# Tracing the interface between a minibinder and a DUF2190 family protein

The surface that the binder covered was made mostly of strands and loops, with hydrophobic side chains lying beside backbone groups open to hydrogen bonding. It belonged to a DUF2190 family protein from Oscillospiraceae, and the 71-residue minibinder lay across it as two helices joined by a loop.

Target sequence: METAMNGYAENAATFACTAETEPGMPVMVTDSGAVTKAEGTFCGVVLSWRDGFAAVQLNGYVSLPYSGTKPNVGYQVLTADADGNIKAEAAGTAGLQRLVVDADSTHVGFIL

Starting binder sequence: SSEEREELEAALRDNLLSQRATQQIIDGFEKALRNGPPPPDDVERAVRIYKQNLRELRQEERVIRRALARA

Co-folded model of the target and the binder:
């Protein structure tokens, strides 16, 4: 079943990641092509970590904890805070806008 | 109206900021490709994903600019 591997590989990629990093952690690419825990802009979210490598989701839907005010549905800049939680930034904040599709009292769902 | 124009100008500003952030991520991945040792094949896929994201933002920019020209 050689063609089945392409489906999930298209949404995720494997990167060097020397620090053990738990599933759900937002990460950002470094100059060496590794990833590290993000504070601010993030390029993806960790799916798993093993032996100095992280599998990182790069697109598609994710649902993660947020800090601060519950995000509204719509486009807004999302950043990772120091604890790895998502923060929806105020309008006009520099950064990568992402589409929030739902949120409840603890989690924000958005498209990478 | 002036309200609609203000909203479109804010949307354009936000779009341009998102394009810049997307380009910065692309530049990071492309720098990794140049710096060796050879990166995993996954870096090339990440570049393709983010370049597609950038194309979509550019398409949205064109829509916003057309709406502003009519405002």
């Amino acid at each position: 079943m050689e063609t089945a591997m392409n489906g999930y590989a298209e949404n995720a990629a494997t990167f060097a990641c020397t620090a053990e990093t738990e599933p759900g952690m937002p990460v950002m690419v470094t100059d060496s092509g590794a990833v590290t825990k993000a504070e601010g802009t993030f390029c993806g979210v960790v799916l798993s970590w093993r032996d100095g490598f992280a599998a990182v989701q790069l697109n598609g839907y994710v649902s993660l904890p947020y800090s601060g005010t519950k995000p509204n549905v719509g486009y807004q800049v999302l950043t990772a805070d120091a604890d790895g939680n998502i923060k929806a930034e105020a309008a006009g904040t520099a950064g990568l806008q992402r589409l929030v599709v739902d949120a409840d009292s603890t989690h924000v769902g958005f498209i990478l | 109206s002036s309200e609609e124009r203000e909203e479109l100008e804010a949307a354009l500003r936000d779009n341009l900021l998102s394009q810049r952030a997307t380009q910065q991520i692309i530049d990071g991945f492309e720098k990794a490709l140049r710096n060796g040792p050879p990166p995993p094949d996954d870096v090339e896929r990440a570049v393709r994903i983010y370049k597609q994201n950038l194309r979509e933002l550019r398409q949205e920019e064109r829509v916003i600019r057309r709406a502003l020209a009519r405002a």

The binder's first helix ran from target A94, L96 and Q97 past M28 and V29 to D31. Its second helix covered target A9 to A13, L58 and N59, and both helices reached target F15 and C43. All structures and effects on binding described here were inferred by computation, not measured.

## Trial 1: L17->W/S18->F/I49->T

Binder L17 had rested on target A94, binder S18 had hydrogen bonded to the backbone of target Q97, and binder I49 had touched target L58 and N59. The variant came out behind the starting design in the prediction. It could not be placed reliably, so its contacts were unknown. Two bulky rings may have crowded the first helix, and phenylalanine could not replace the serine's hydrogen bond.

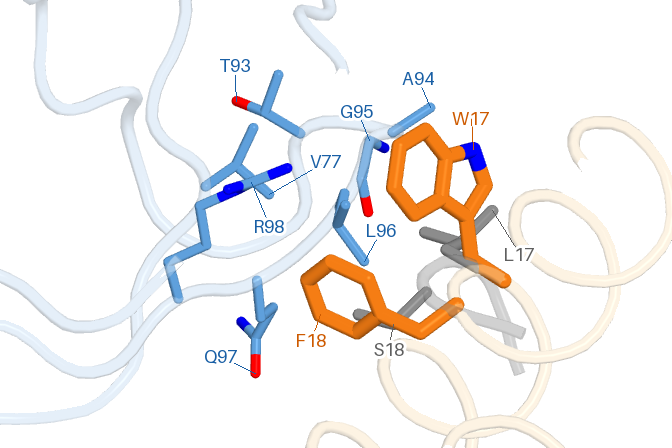
S18->F and L17->W laid onto the earlier pose near target A94 and Q97, with old side chains gray, new ones orange and target residues blue. Throughout, dashed lines are the polar contacts of just the one model drawn; the discussion ignores those that don't recur across predictions.

## Trial 2: P40->N/Y50->I

In the binder's second helix, P40 had grazed target T14, while Y50 had leaned on target C43 and hydrogen bonded to its backbone. These changes were predicted to diminish binding. No dependable pose emerged, but isoleucine lacks tyrosine's reach and hydroxyl, a plausible part of the cost.

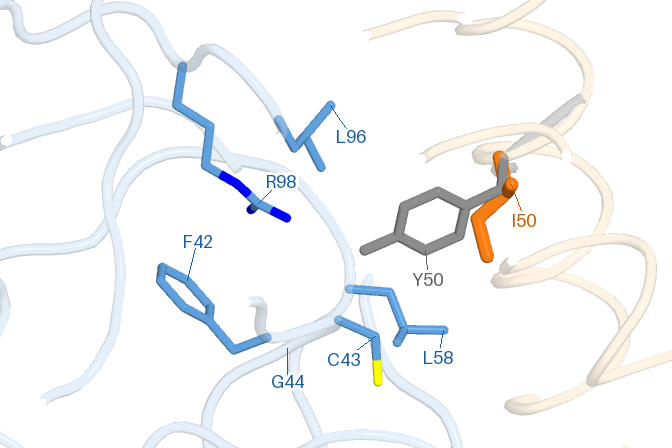
Y50->I laid onto the earlier pose beside target C43 and L58.

## Trial 3: S18->W/A21->H/I25->D

Along the binder's first helix, S18 had bonded to target Q97, A21 had touched target L96, and I25 had sat against target M28 and C43. The prediction put this variant behind, with its placement uncertain. Enlarging two small side chains and putting a charge against a hydrophobic patch could each have been unfavorable.

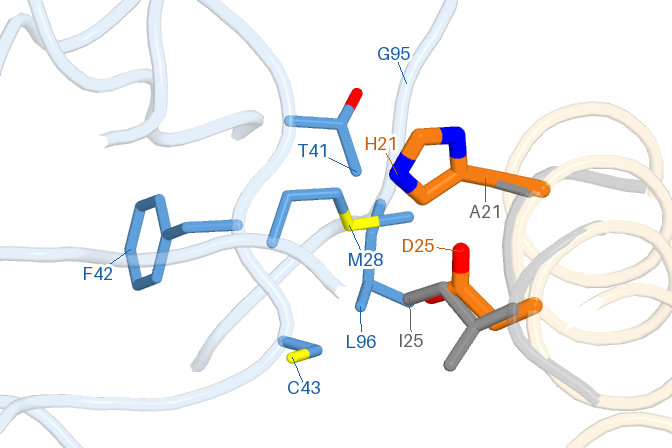
I25->D and A21->H laid onto the earlier pose near target M28, C43 and L96.

## Trial 4: S18->L/G28->T

Binder S18 had bonded to the target Q97 backbone, and binder G28 had brushed target T30. The pair of changes was predicted to diminish binding, and the docking was too uncertain to read. Leucine's side chain cannot hydrogen bond, although the added bulk of threonine may also have mattered.

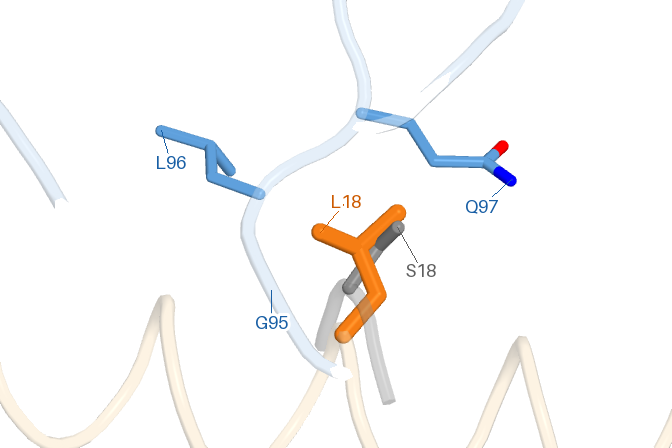
S18->L beside target G95, L96 and Q97.

## Trial 5: F29->L/R45->F/Y50->Q

Binder F29 had covered target F15 and V29. Binder R45 had bonded to the backbone of target A9 and A12, and binder Y50 to that of target C43. This combination came out behind in the prediction and had no trustworthy pose. Removing two interface rings and the arginine's bonding group offered several possible causes.

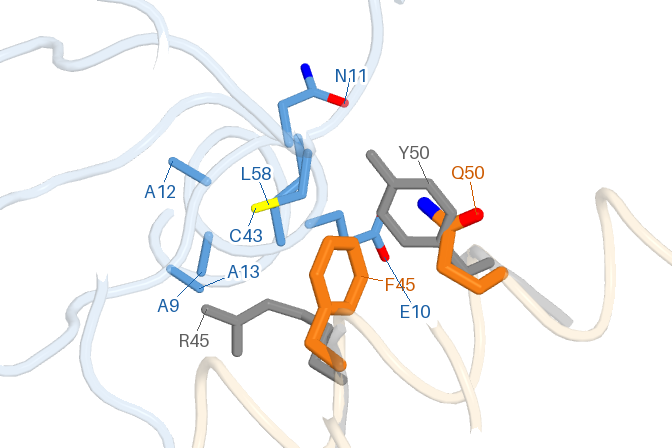
Y50->Q and R45->F laid onto the earlier pose near target A9, A12 and C43.

## Trial 6: D14->G/P39->Q/D42->S

Binder D14 had touched target Q97 and binder D42 had touched target A13, while P39 in the binder's loop had no lasting partner. Together the changes were predicted to boost binding greatly, and the variant replaced the starting design as the best design so far.

The binder shifted on the target. Its Q39 bonded to the target T14 backbone, its S42 bonded to the target A12 backbone and touched target N11, and its G14 grazed target A94. Binder F29 gained target C43 and L58, and binder K31 traded its salt bridge with target D31 for contact with target S32. Binder R45 lost its bond to target A9, and binder I49 left target L58. Neutral polar side chains probably suited the exposed strand backbone, though no single change could be credited.

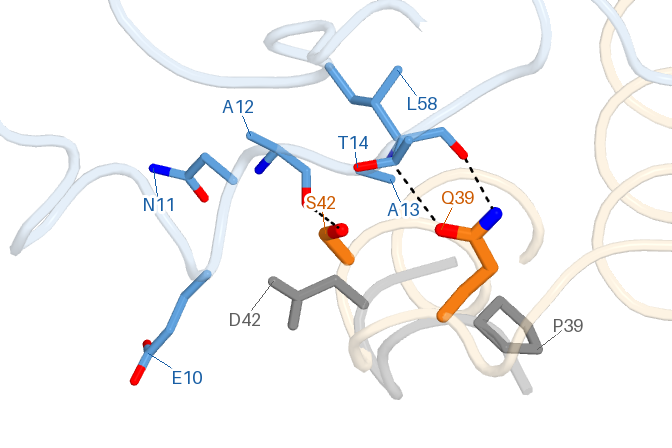
D42->S and P39->Q near target N11, A12 and T14, with the old binder laid onto the new pose.

## Trial 7: A11->L/Q24->E/P37->A

Binder Q24 had lightly touched target M28 and V29, whereas binder A11 and P37 had made no persistent contact. The variant came out ahead in the prediction, and all three changes were kept.

Binder L11 and E24 had no steady partners, and binder A37 only skimmed target S32 and G33. The pose moved again: binder S18 switched its backbone bond from target G95, its partner after the previous shift, back to target Q97, and binder A21 settled on target G95 and L96. Binder F29 and K31 left target L58 and S32, respectively. The benefit may have come indirectly, from reseating the first helix.

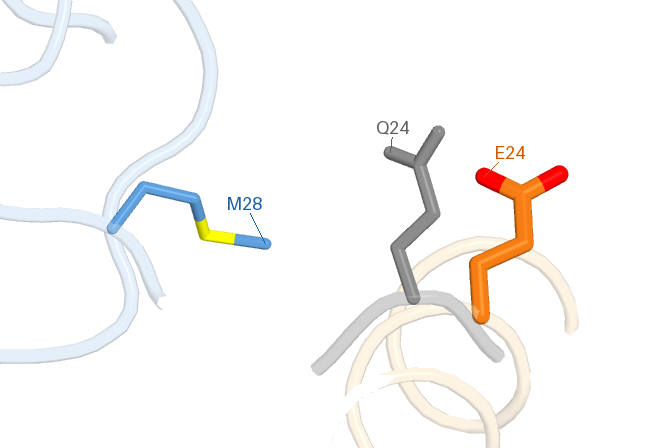
Q24->E near target M28.

## Trial 8: P38->F/S42->M/V43->M

In the shifted pose, binder P38 had grazed target A16 and S32. Binder S42 had bonded to the target T14 backbone and, like binder V43, touched target F15. The changes were predicted to diminish binding and were dropped. Binder F38 found no partner, binder M42 met target A13 and T14, binder M43 met target F15 and G33, and binder Y50 gained target L58. The extra packing apparently did not repay the lost hydrogen bond.

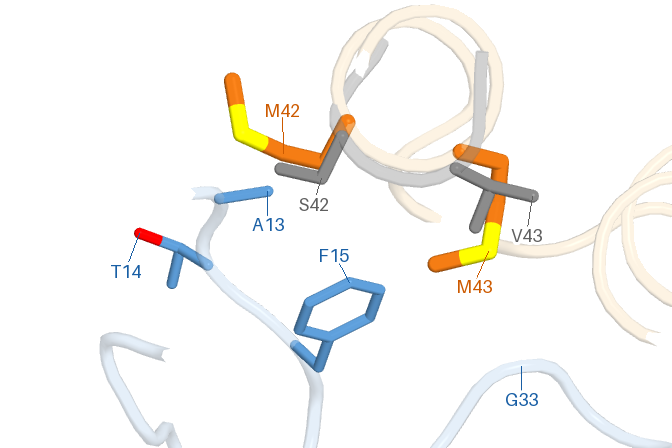
S42->M and V43->M beside target A13, T14, F15 and G33.

## Trial 9: G14->D/S18->N/Y50->F

Binder G14 had brushed target Q97, while binder S18 and Y50 had bonded to the backbone of target Q97 and C43, respectively. In the prediction, the variant came out behind the best design so far. Binder D14 touched target Q97 and binder N18 preserved the bond there, but binder F50 lay on target C43 without bonding. The missing tyrosine hydroxyl was a likely contributor.

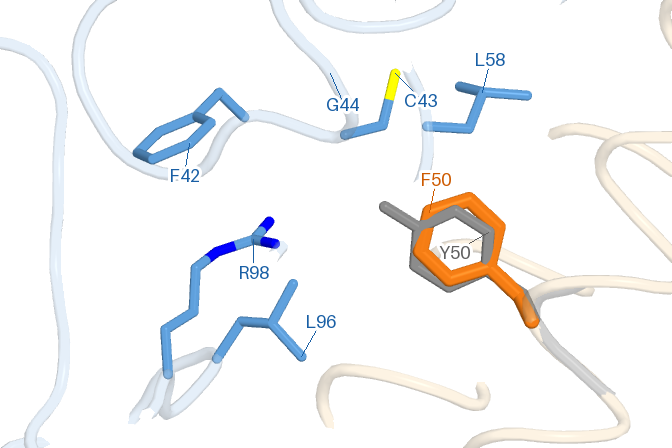
Y50->F beside target C43, G44 and L58.

## Trial 10: S18->L/T22->I

Binder S18 had held the target Q97 backbone, and binder T22, a turn away, had just reached target L96. The two changes were predicted to diminish binding sharply. As with leucine at this position in trial 4, no reliable pose resulted, suggesting that hydrophobic bulk was a poor substitute for the small polar serine.

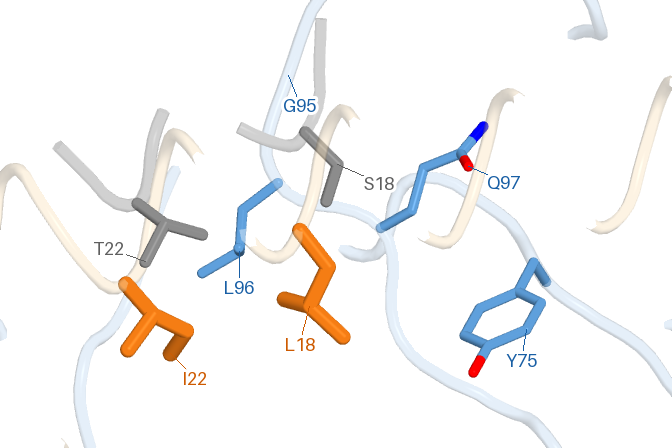
S18->L and T22->I near target Y75, L96 and Q97.

## Trial 11: E4->R/R45->Q

Binder E4 had no steady partner, and binder R45 by now only skimmed target E10, A12 and A13. This pair was predicted to boost binding and joined the best design so far. Binder Q45 hydrogen bonded to the target A12 backbone, while binder R4 stayed out of contact. The shorter amide probably fitted the strand better, although an indirect effect of the charge reversal at position 4 remained possible.

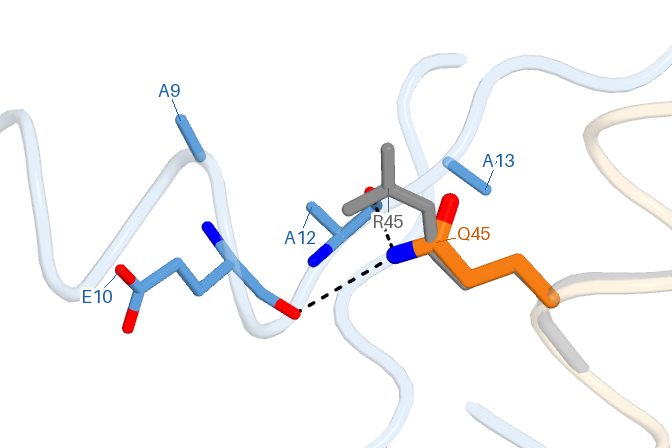
R45->Q beside target E10, A12 and A13.

## Trial 12: S18->A/G28->L/N53->S

Binder S18 had bonded to target Q97, binder G28 had grazed target V29, and binder N53 had no lasting contact. The prediction left the variant far behind. Binder A18 still touched target Q97 but made no hydrogen bond. That loss may have outweighed the new packing of binder L28 against target V29 and D31, and of binder I25 against target L96.

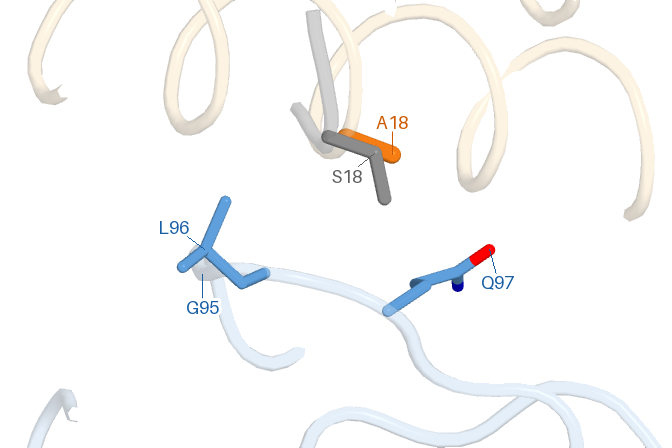
S18->A beside target G95, L96 and Q97.

## Trial 13: V43->A/E44->R/N53->S

Of these second-helix residues, only V43 had a steady partner, target F15. Predicted binding was essentially unchanged, and the changes were not kept. Binder A43 scarcely reached target F15, and binder R44 and S53 made no regular contact. New contacts from binder Q39 to target F15 and from binder I25 to target C43 may have compensated for the smaller side chain.

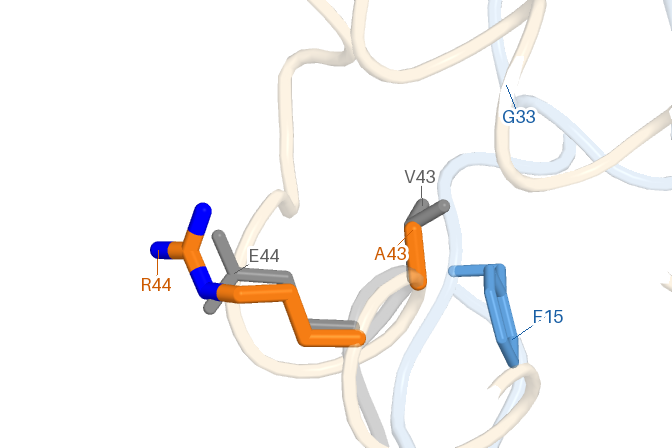
V43->A and E44->R with target F15 and G33.

## Trial 14: I49->V/Y50->F/E60->L

Binder I49 had rested on target L58 and N59, binder Y50 had bonded to target C43, and binder E60 had brushed target Y75. The set was predicted to diminish binding. Binder V49 kept both partners and binder L60 settled on target Y75. However, binder F50 lacked the backbone bond and binder K31 lost the salt bridge it had regained with target D31, so lost polar contacts were the likely cost.

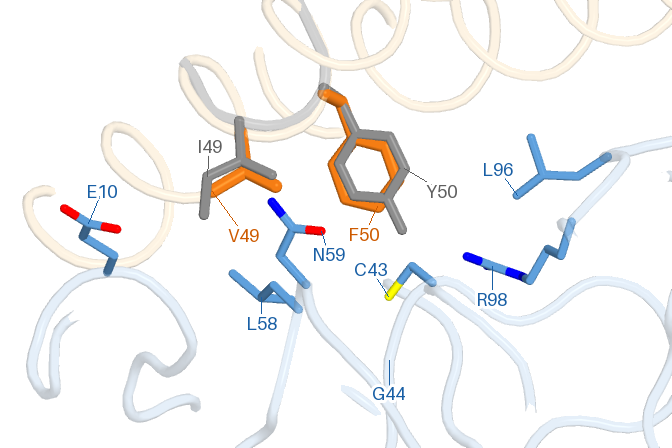
Y50->F and I49->V near target C43, L58 and N59.

## Trial 15: S18->A/N53->S/V63->I

Binder S18 had bonded to target Q97, while binder N53 and V63 had no stable contacts. This variant came out far behind in the prediction. Binder A18 only grazed target G95 and Q97, although binder I25 gained target L96. Binder S53 and I63 stayed out of contact, and N53->S had been tolerated in trial 13, so the lost serine hydroxyl was the likeliest cause.

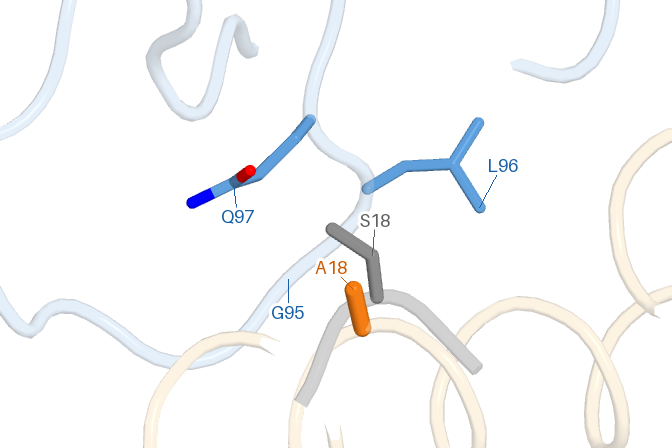
S18->A with target G95, L96 and Q97.

## Trial 16: V43->A/Y50->F/N53->S

Binder V43 had touched target F15, binder Y50 had bonded to target C43, and binder N53 had no partner. The prediction placed the variant behind the best design so far. Binder A43 loosened from target F15, and binder F50 kept its packing without the bond. Binder I25 gained target C43, while binder K31 lost its packing against target D31. Since the other two changes appeared in the neutral trial 13, the result pointed to Y50->F.

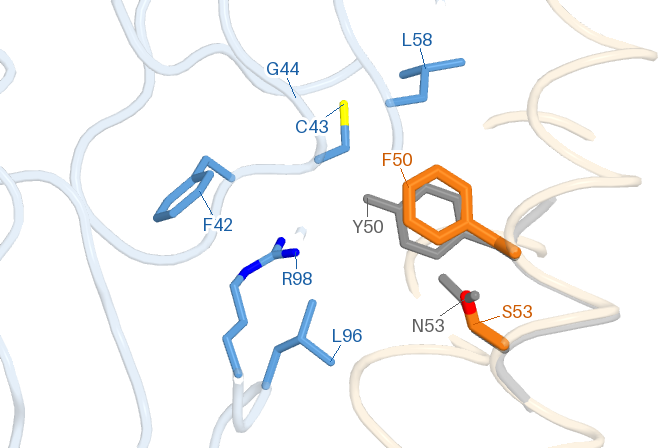
Y50->F and N53->S with target C43, L58 and R98.

## Trial 17: S2->A/I25->L/V43->A

Binder I25 had sat against target M28 and binder V43 against target F15, with binder S2 out of contact. The changes were predicted to diminish binding greatly. Binder L25 touched target M28 and L96, binder A43 grazed target F15, and binder A2 remained free. Binder Q45 gained a bond to the target A9 backbone, and binder K31 lost its packing against target D31. These contacts did not explain so large a drop, though the earlier tolerance of V43->A cast suspicion on leucine's different branching.

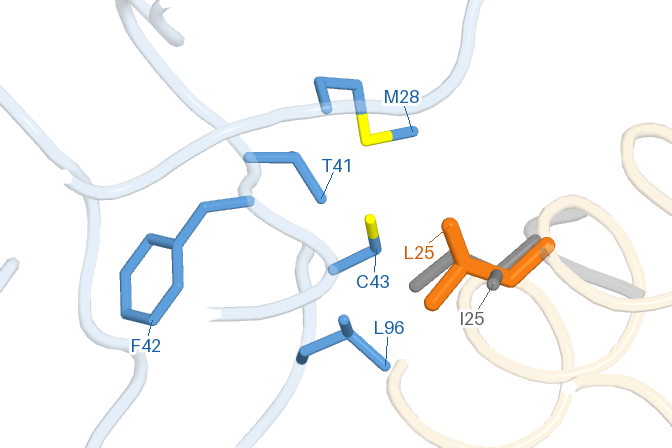
I25->L near target M28, C43 and L96.

## The resulting design and what the target wants

The best design overall came from trial 11 and finished far ahead of the start in the prediction. It carried E4->R/A11->L/D14->G/Q24->E/P37->A/P39->Q/D42->S/R45->Q, and its interface was modelled with confidence.

Final binder sequence: SSERREELEALLRGNLLSQRATQEIIDGFEKALRNGAPQPDSVEQAVRIYKQNLRELRQEERVIRRALARA

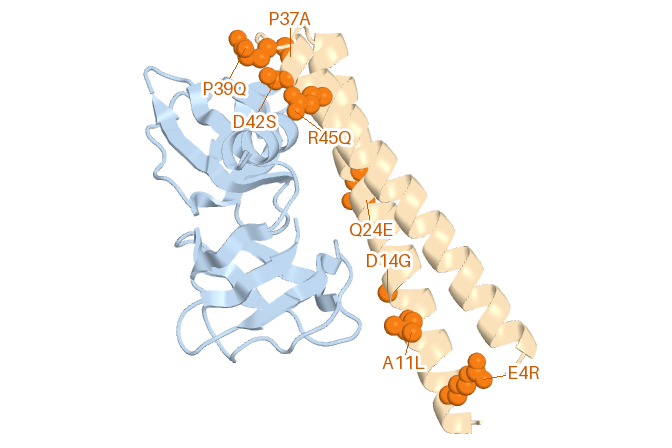
The whole final complex, with the target pale blue, the binder pale orange and side chains that differ from the start as orange spheres.

The predictions favored neutral polar side chains that reached the target's backbone. The best-supported were serine at binder position 18, bonded to target Q97, and tyrosine at 50, bonded to target C43. Binder S42 and Q45, each introduced alongside other changes, bonded to target T14 and A12, and the untested binder N35 bonded to target D31.

Between these bonds, the favored design had closely fitted hydrophobic side chains: binder L17 and A21 on target A94 to L96, binder I25 on target M28, binder F29 and V43 on target F15, and binder I49 on target L58 and N59. Binder Q39 touched target F53, and binder K31 supplied a positive charge for target D31.

The predictions disfavored variants that removed the hydroxyl at binder positions 18, 42 or 50, put bulky residues at 17, 18 or 21, or replaced binder I25 with aspartate or leucine, though all of these were tried in combination. No variant that traded one of those hydroxyls for more hydrophobic packing came out ahead in the prediction.